# Binding the helical face of a beta-lactamase hydrolase-like protein

A proline marks one end of this binding site, a mostly helical surface of alanines and leucines bordered by acidic side chains. The target is a beta-lactamase hydrolase-like protein from Pseudomonadota, possibly a single domain of it, and the design is a 77-residue minibinder.

Target sequence: MTEYIRVTPEFAVAGQLEPTDIARASSEGFAAVIVNRPDGEDPGQPREAEMKAAAEAAGMRFVSLPYTGRTPPGVVAETAALLDETKGPVLAYCRTGKRSIMAWALAQALSGARRPDEIIALAARAGYDLQGARGALDTLAPKS

Starting binder: MMSEEELVRRFAREAGLSERSARAIVREVIQGGFSDEAYYRYMVRKLREIEDPRARVRAARFFARLGRELEEERRRQ

Modelled complex:
């Protein structure tokens, strides 16, 4: 079973999940799951369609925002909108959780929900070093 | 595809900009011949000019839609 890591009460990240992990996340109160991993990155990777089916069977919203490399503006904007609109905690996954927490971080900065220094500290507590993203976070954050 | 004037009106409304400001941005994007990286840098620079955070999120969604439409247009050519 893949463990997920709570970054905040409202948001958790994980490496690659299995369909059975989705049912467990639902029983633990997650309202939505985001996939940030494109299909076909590793042999034996569950297809997004299987993960979507598992989420829907468990009553969770499934949101597809796959990407590689620099986080696309659309992923940041849609993540920000989802976090604002969802009643309940959101789980996001990719291969290692890094893309998922990066998208969350940029979305938090864009919406002004948290300041960049707080975002970096929360990510570090969750085991992700986002110091290299400080410039992007400062650029997206509202003026203080 | 949406006309230039429809893009201008929609962007102005969604981002809380005057139509004059929105038109300038839309025309720069249409005429700019941006690579994907150049478009991204342009977009981030323009988003920094929007002070209201909710308007910034709405503008970011618009820029992402516009970028996809331009990319699809290039593929058809």

The structures and the effects on binding all come from computation, so they are plausible estimates and not measurements.

The starting binder engages the target through helices 3 and 4. On helix 3, E37 forms a salt bridge with target R70, Y40 and M43 lie against target P73, and V44 and R48 meet target T139. On helix 4, R56 rests on target L110 and V57 on target A80. Binder R54 pairs with target D84, while binder R61 crosses target A77 and A81 and pairs with E78.

Each variant is built on, and compared with, the best design so far, called the reference. Its replacements carry forward only if it becomes the new reference.

## Helix 4 and the surface between target P73 and L110

After G33R, E51R and A60F, the binder is predicted to hold the target about as tightly as the reference does, so the starting design stays. On helix 4, A60 only grazes target A77 and L110, whereas F60 lies against both and reaches P73 and L140. Binder M43 loses its contact with P73, and loop positions 33 and 51 have no steady partner before or after. The contacts do not settle why the added packing brings no net gain.

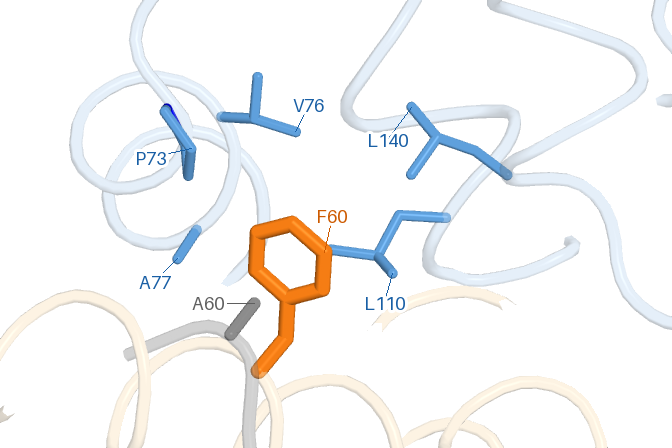
Binder A60F, with the old side chain in gray, the new one in orange, and target P73, V76, A77, L110 and L140 in blue. These views use one predicted model apiece and draw its polar contacts as dashes; the text counts only contacts that most of the models share.

R48S with R56I appears to impair predicted binding, and the pair is dropped. In the reference, these arginines lie against target T139 and L110, respectively; the variant cannot be placed reliably on the target. An arginine offers a long nonpolar stem as well as a charge, and shorter side chains may lack the necessary reach.

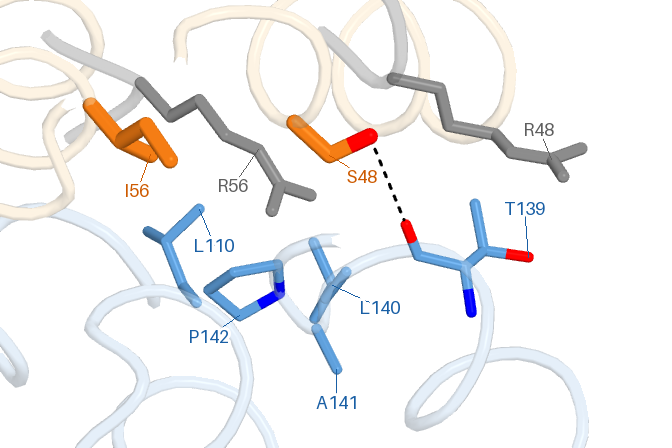
Binder R56I and R48S with target L110, T139, L140, A141 and P142.

When R10Q, A60F and A64V are introduced, modelled binding improves greatly, and this variant becomes the reference. F60 replaces alanine's glancing contacts with packing across target P73, V76, A77, L110 and L140. One turn along helix 4, V64 settles on target P73, where A64 only brushed P73 and G74. Binder M43 again leaves P73, and position 10 on helix 1 stays out of contact. Burial of this nonpolar patch is a likely source of the gain, but A60F was also in a neutral variant, so the accompanying replacements seem to matter.

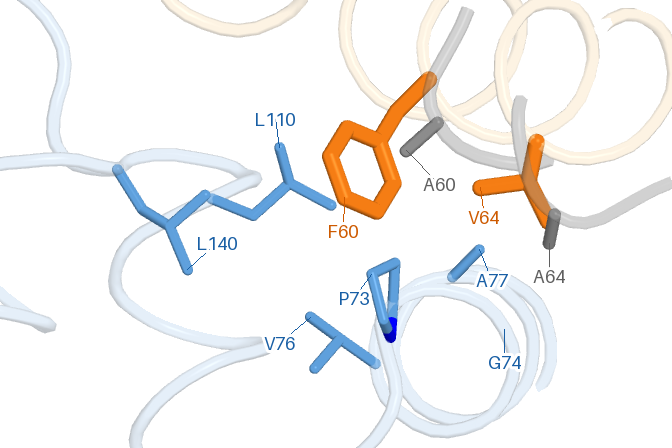
Binder A60F and A64V with target P73, G74, V76, A77, L110 and L140.

The computed effect of Y40L, F60Y and R61K on binding is strongly detrimental, and the reference stands. No dependable bound arrangement emerges. Leucine removes the ring that meets target P73, tyrosine brings a hydroxyl to the nonpolar patch under F60, and lysine keeps R61's charge but offers target E78 a different geometry. Any of these could contribute.

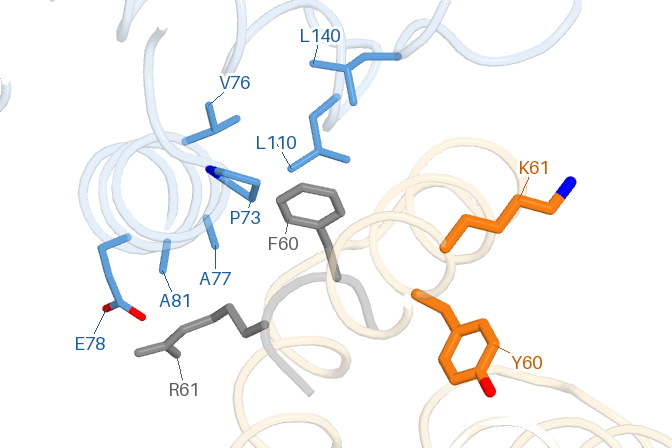
Binder F60Y and R61K, overlaid on the reference pose, with target P73, V76, A77, E78, A81, L110 and L140.

## Helix 2 and the contact faces of helices 3 and 4

After V29I, the binder is expected to grip the target more tightly than the reference does, and the replacement is kept. Neither valine nor isoleucine at this helix 2 position makes a lasting target contact, so the interface offers no direct explanation. The extra carbon may improve packing within the binder.

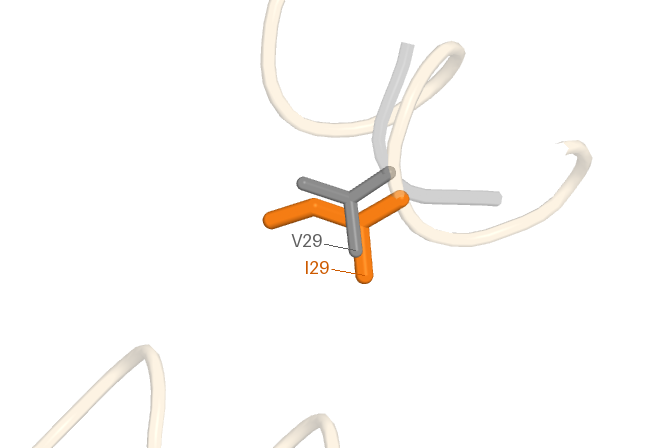
Binder V29I, with no target residue close enough to draw.

E37Y with F60M appears to impair modelled binding severely, and neither is retained. On helix 3, E37 has no stable partner in the current reference, while Y37 leans on target R70. M60 keeps the contacts with target P73, V76, A77 and L110 but gives up L140, which binder V44 now touches. A flexible methionine may fill the patch less well than a rigid ring, although E37Y could share the blame.

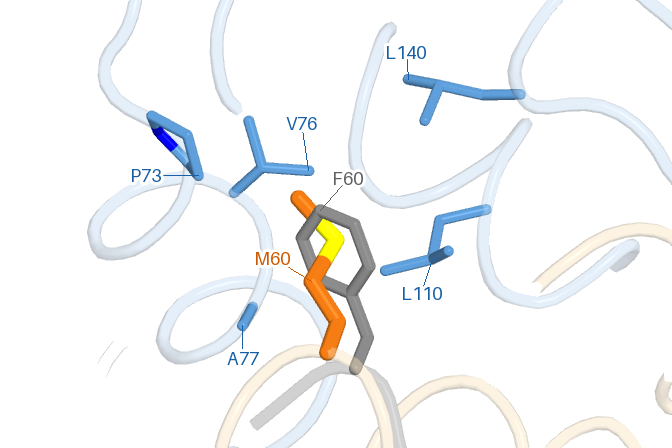
Binder F60M with target P73, V76, A77, L110 and L140.

When Y40L, R61Y and V64H enter the reference, predicted binding is greatly weakened, and the variant is set aside. Its position on the target is uncertain. In the reference, Y40 and V64 both cover target P73, and R61 pairs with target E78. Tyrosine cannot preserve that salt bridge, and a smaller leucine and a polar histidine may cover the proline poorly.

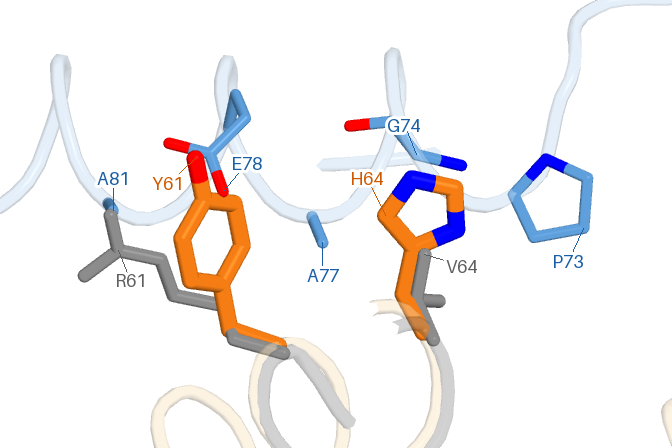
Binder R61Y and V64H, overlaid on the reference pose, with target P73, G74, A77, E78 and A81.

The predicted effect of E37D, F60I and V64F on binding is highly unfavorable, so the reference is unchanged. No convincing complex is found. E37 has no steady contact to lose, which points toward helix 4. There, a branched isoleucine may not span the patch from target P73 to L140 as F60 does, and phenylalanine may crowd P73 where V64 fits.

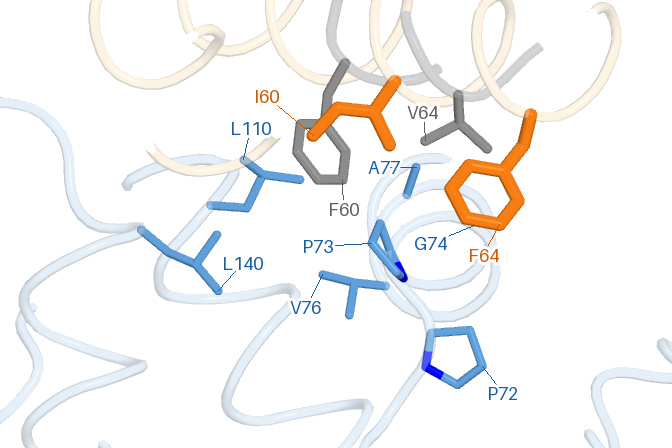
Binder F60I and V64F with target P72, P73, G74, V76, A77, L110 and L140.

## The end of helix 3 and the target's C-terminal segment

After R48V alone, the binder is predicted to hold on far more loosely than the reference does, so arginine stays. In the reference, R48 lies against target K143 despite their like charges; V48 meets target L140 instead. Binder V44 loses target T139, binder R56 shifts a hydrogen bond from the target backbone at L140 to that at S111, and binder R61 gains a salt bridge with target E85. Removing an apparent repulsion thus seems to cost more, through disturbed neighboring contacts, than it returns.

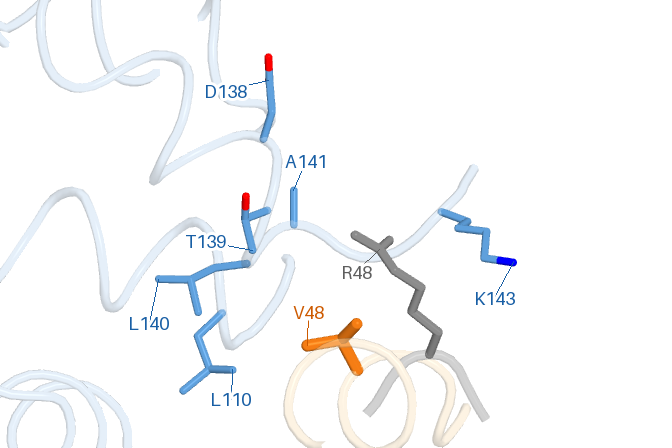
Binder R48V with target L110, D138, T139, L140, A141 and K143.

E51R with R58G appears to improve computed binding, and both pass into the reference. Neither loop position 51 nor helix 4 position 58 contacts the target steadily, before or after. A change in the binder's local shape or charge distribution is possible, but direct contacts do not account for the gain.

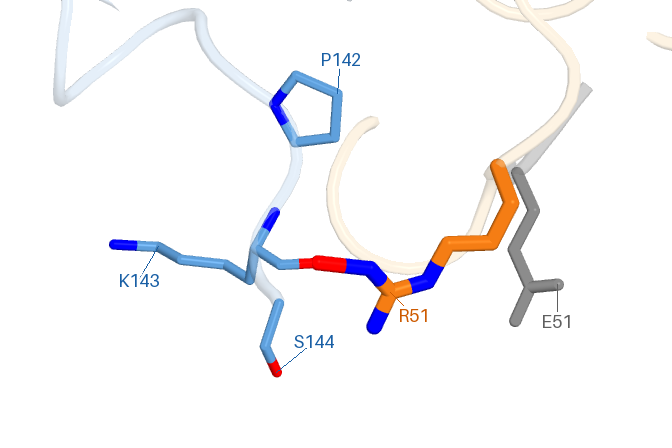
Binder E51R with target P142, K143 and S144.

## The nonpolar center and the scaffold around it

When Y40W, V57M and F60W are introduced, modelled binding is much weaker, and all three are discarded. The variant has no well-defined placement. In the reference, Y40 meets target P73, V57 nestles among target A80, A81, L110 and S111, and F60 covers the adjoining patch. Every replacement adds bulk, so together they probably overfill a close-fitting interface.

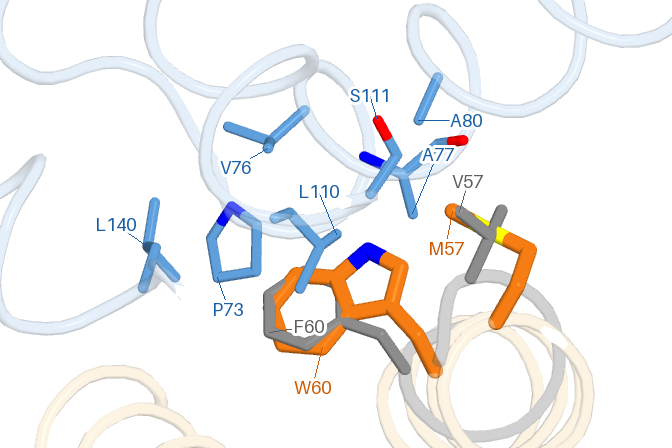
Binder F60W and V57M with target P73, V76, A77, A80, L110, S111 and L140.

The expected effect of F11L, E49G and E71A on binding is favorable, making this variant the reference. These binder positions, on helices 1, 3 and 4 respectively, have no persistent target contact in either form. Binder P53, however, now rests on target S111. The replacements may subtly reseat the start of helix 4, though none can be credited individually.

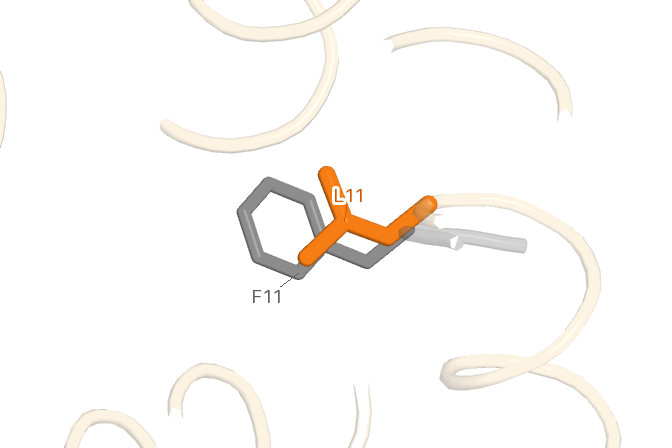
Binder F11L, with no target residue near enough to be shown.

## Helix 4 and the acidic rim

After Y40I, P53Y and R54H, the modelled hold on the target is far looser than that of the reference, which stays in place. I40 loses tyrosine's contact with target P73. Y53 keeps proline's contact with target S111 and adds D84. H54 still lies against target D84, but a hydrogen bond replaces the salt bridge. The added contact apparently cannot offset the lost ring packing, the lost charge pair, or both.

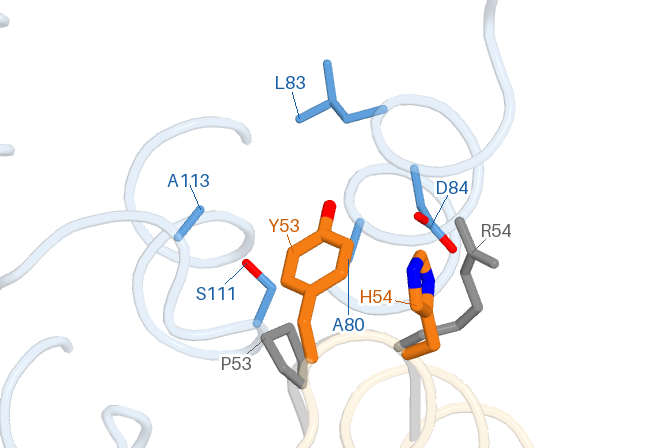
Binder P53Y and R54H with target A80, L83, D84, S111 and A113.

R54N, V57A and R61T together appear to impair predicted binding sharply and are not adopted. The variant finds no reliable seat. In the reference, R54 pairs with target D84 and R61 with target E78 and E85, while V57 sits between them over target A80 and A81. Short neutral side chains cannot form those salt bridges, and alanine probably leaves a gap.

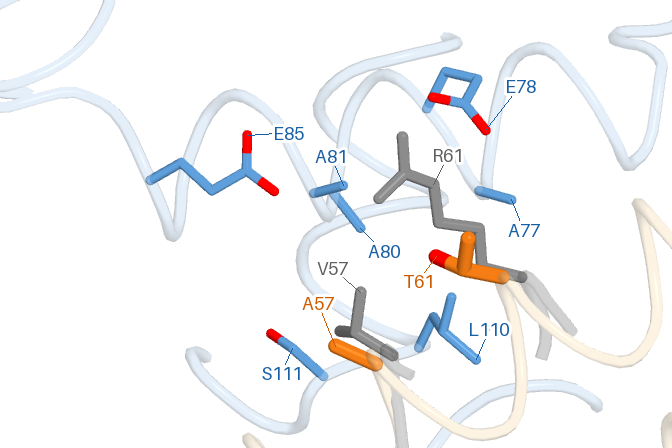
Binder V57A and R61T, overlaid on the reference pose, with target A77, E78, A80, A81, E85, L110 and S111.

When R54E, F60A and V64A are introduced, computed binding is greatly weakened, and the reference remains. The bound geometry is unresolved. Returning to alanine removes the bulk with which F60 and V64 cover the target's P73 patch, and glutamate puts a negative charge where R54 paired with target D84. Lost packing and repulsion are both plausible causes.

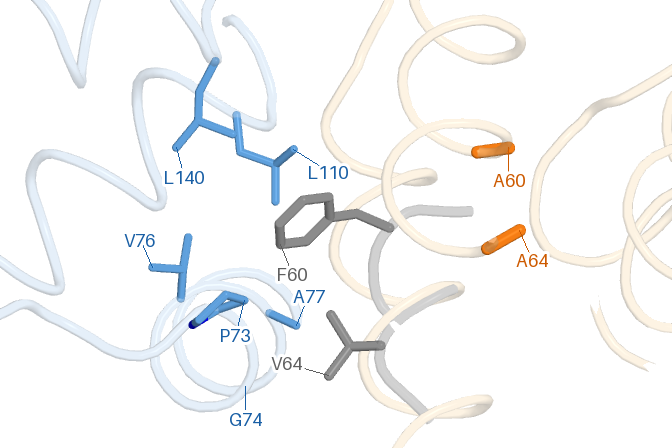
Binder F60A and V64A, overlaid on the reference pose, with target P73, G74, V76, A77, L110 and L140.

## The binder's loops and the packing near target P73 and T139

The predicted effect of G33D and R51E on binding is neutral, so the reference keeps G33 and R51. Loop position 33 has no steady contact either way. In the current reference, R51 donates a hydrogen bond to the backbone of target K143, and E51 loses it. That bond therefore seems to add little. The result also hints that R58G mattered more than E51R in their joint gain, though neither is tested alone.

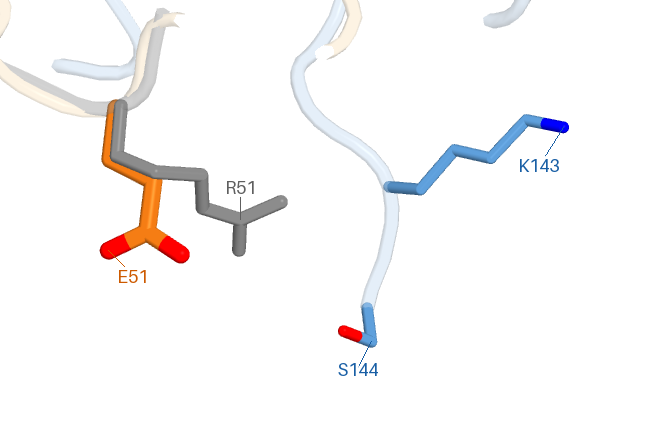
Binder R51E with target K143 and S144.

After V44A, A55G and V64T, the binder is expected to hold on much more loosely than the reference does, and the variant is dropped. A44 still meets target T139, T64 still meets target P73, and position 55 remains out of contact. New contacts even form: binder D36 with target P73, binder Y40 with target L140, and a salt bridge from binder R65 to target E78. Contacts alone do not explain the loss. Alanine may bury less surface, threonine may bury a hydroxyl, and glycine may loosen helix 4.

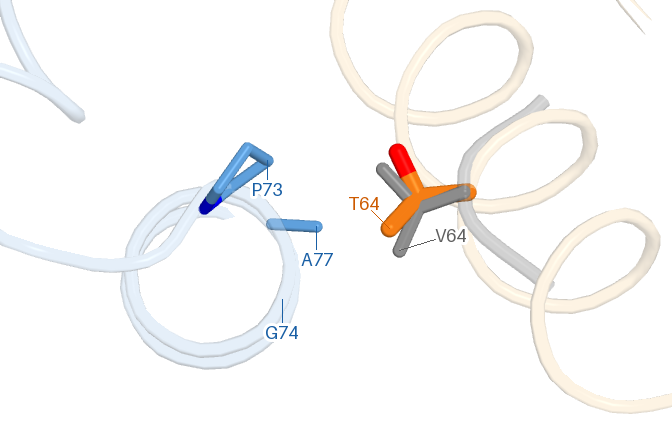
Binder V64T with target P73, G74 and A77.

V44R with L47E appears to impair modelled binding heavily, and neither is kept. On helix 3 of the reference, V44 lies against target T139 and L47 just skims target L110; the variant yields no trustworthy complex. Charged groups are costly to bury, and here they may disrupt the interface, the binder's own core, or both.

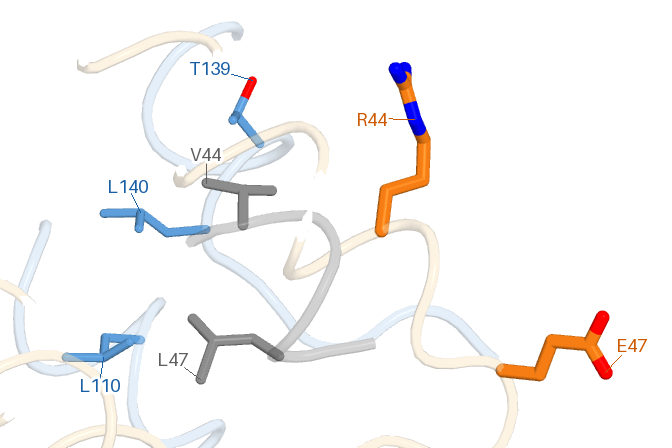
Binder V44R and L47E, overlaid on the reference pose, with target L110, T139 and L140.

## The whole interface

The best design overall carries R10Q, F11L, V29I, E49G, E51R, R58G, A60F, A64V and E71A. It is predicted to bind far better than the starting design, and its interface is modelled with confidence.

Final binder: MMSEEELVRQLAREAGLSERSARAIVREIIQGGFSDEAYYRYMVRKLRGIRDPRARVGAFRFFVRLGRELAEERRRQ

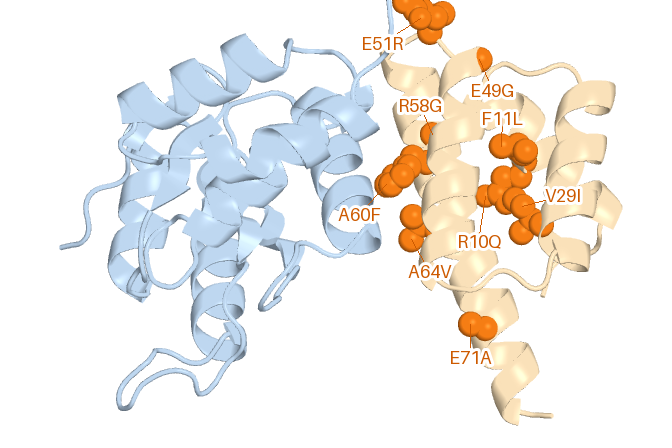
The final complex, with the target in pale blue, the binder in pale orange, and side chains that differ from the start as orange spheres.

The predictions favor a closely fitted nonpolar stripe on binder helix 4: phenylalanine at 60 over target P73, V76, A77, L110 and L140, with compact valines at 57 and 64. On helix 3, they favor tyrosine at 40 against target P73 and valine at 44 against target T139. Along the acidic rim, they favor long, positive side chains, with binder R54 reaching target D84 and binder R61 reaching target E78 and E85. Binder R56 adds hydrogen bonds to the target backbone at L110 and L140.

Most of these preferences are inferred from replacements made in groups. The isolated results favor isoleucine over valine at binder position 29 and arginine over valine at 48, although neither has a steady target contact in the final design, so positions around the contact face deserve attention too.

The predictions argue against enlarging or shrinking the central nonpolar side chains as a group, putting polar or charged groups at binder positions 44, 47, 60 or 64, and giving up the arginines that face the target's acidic rim.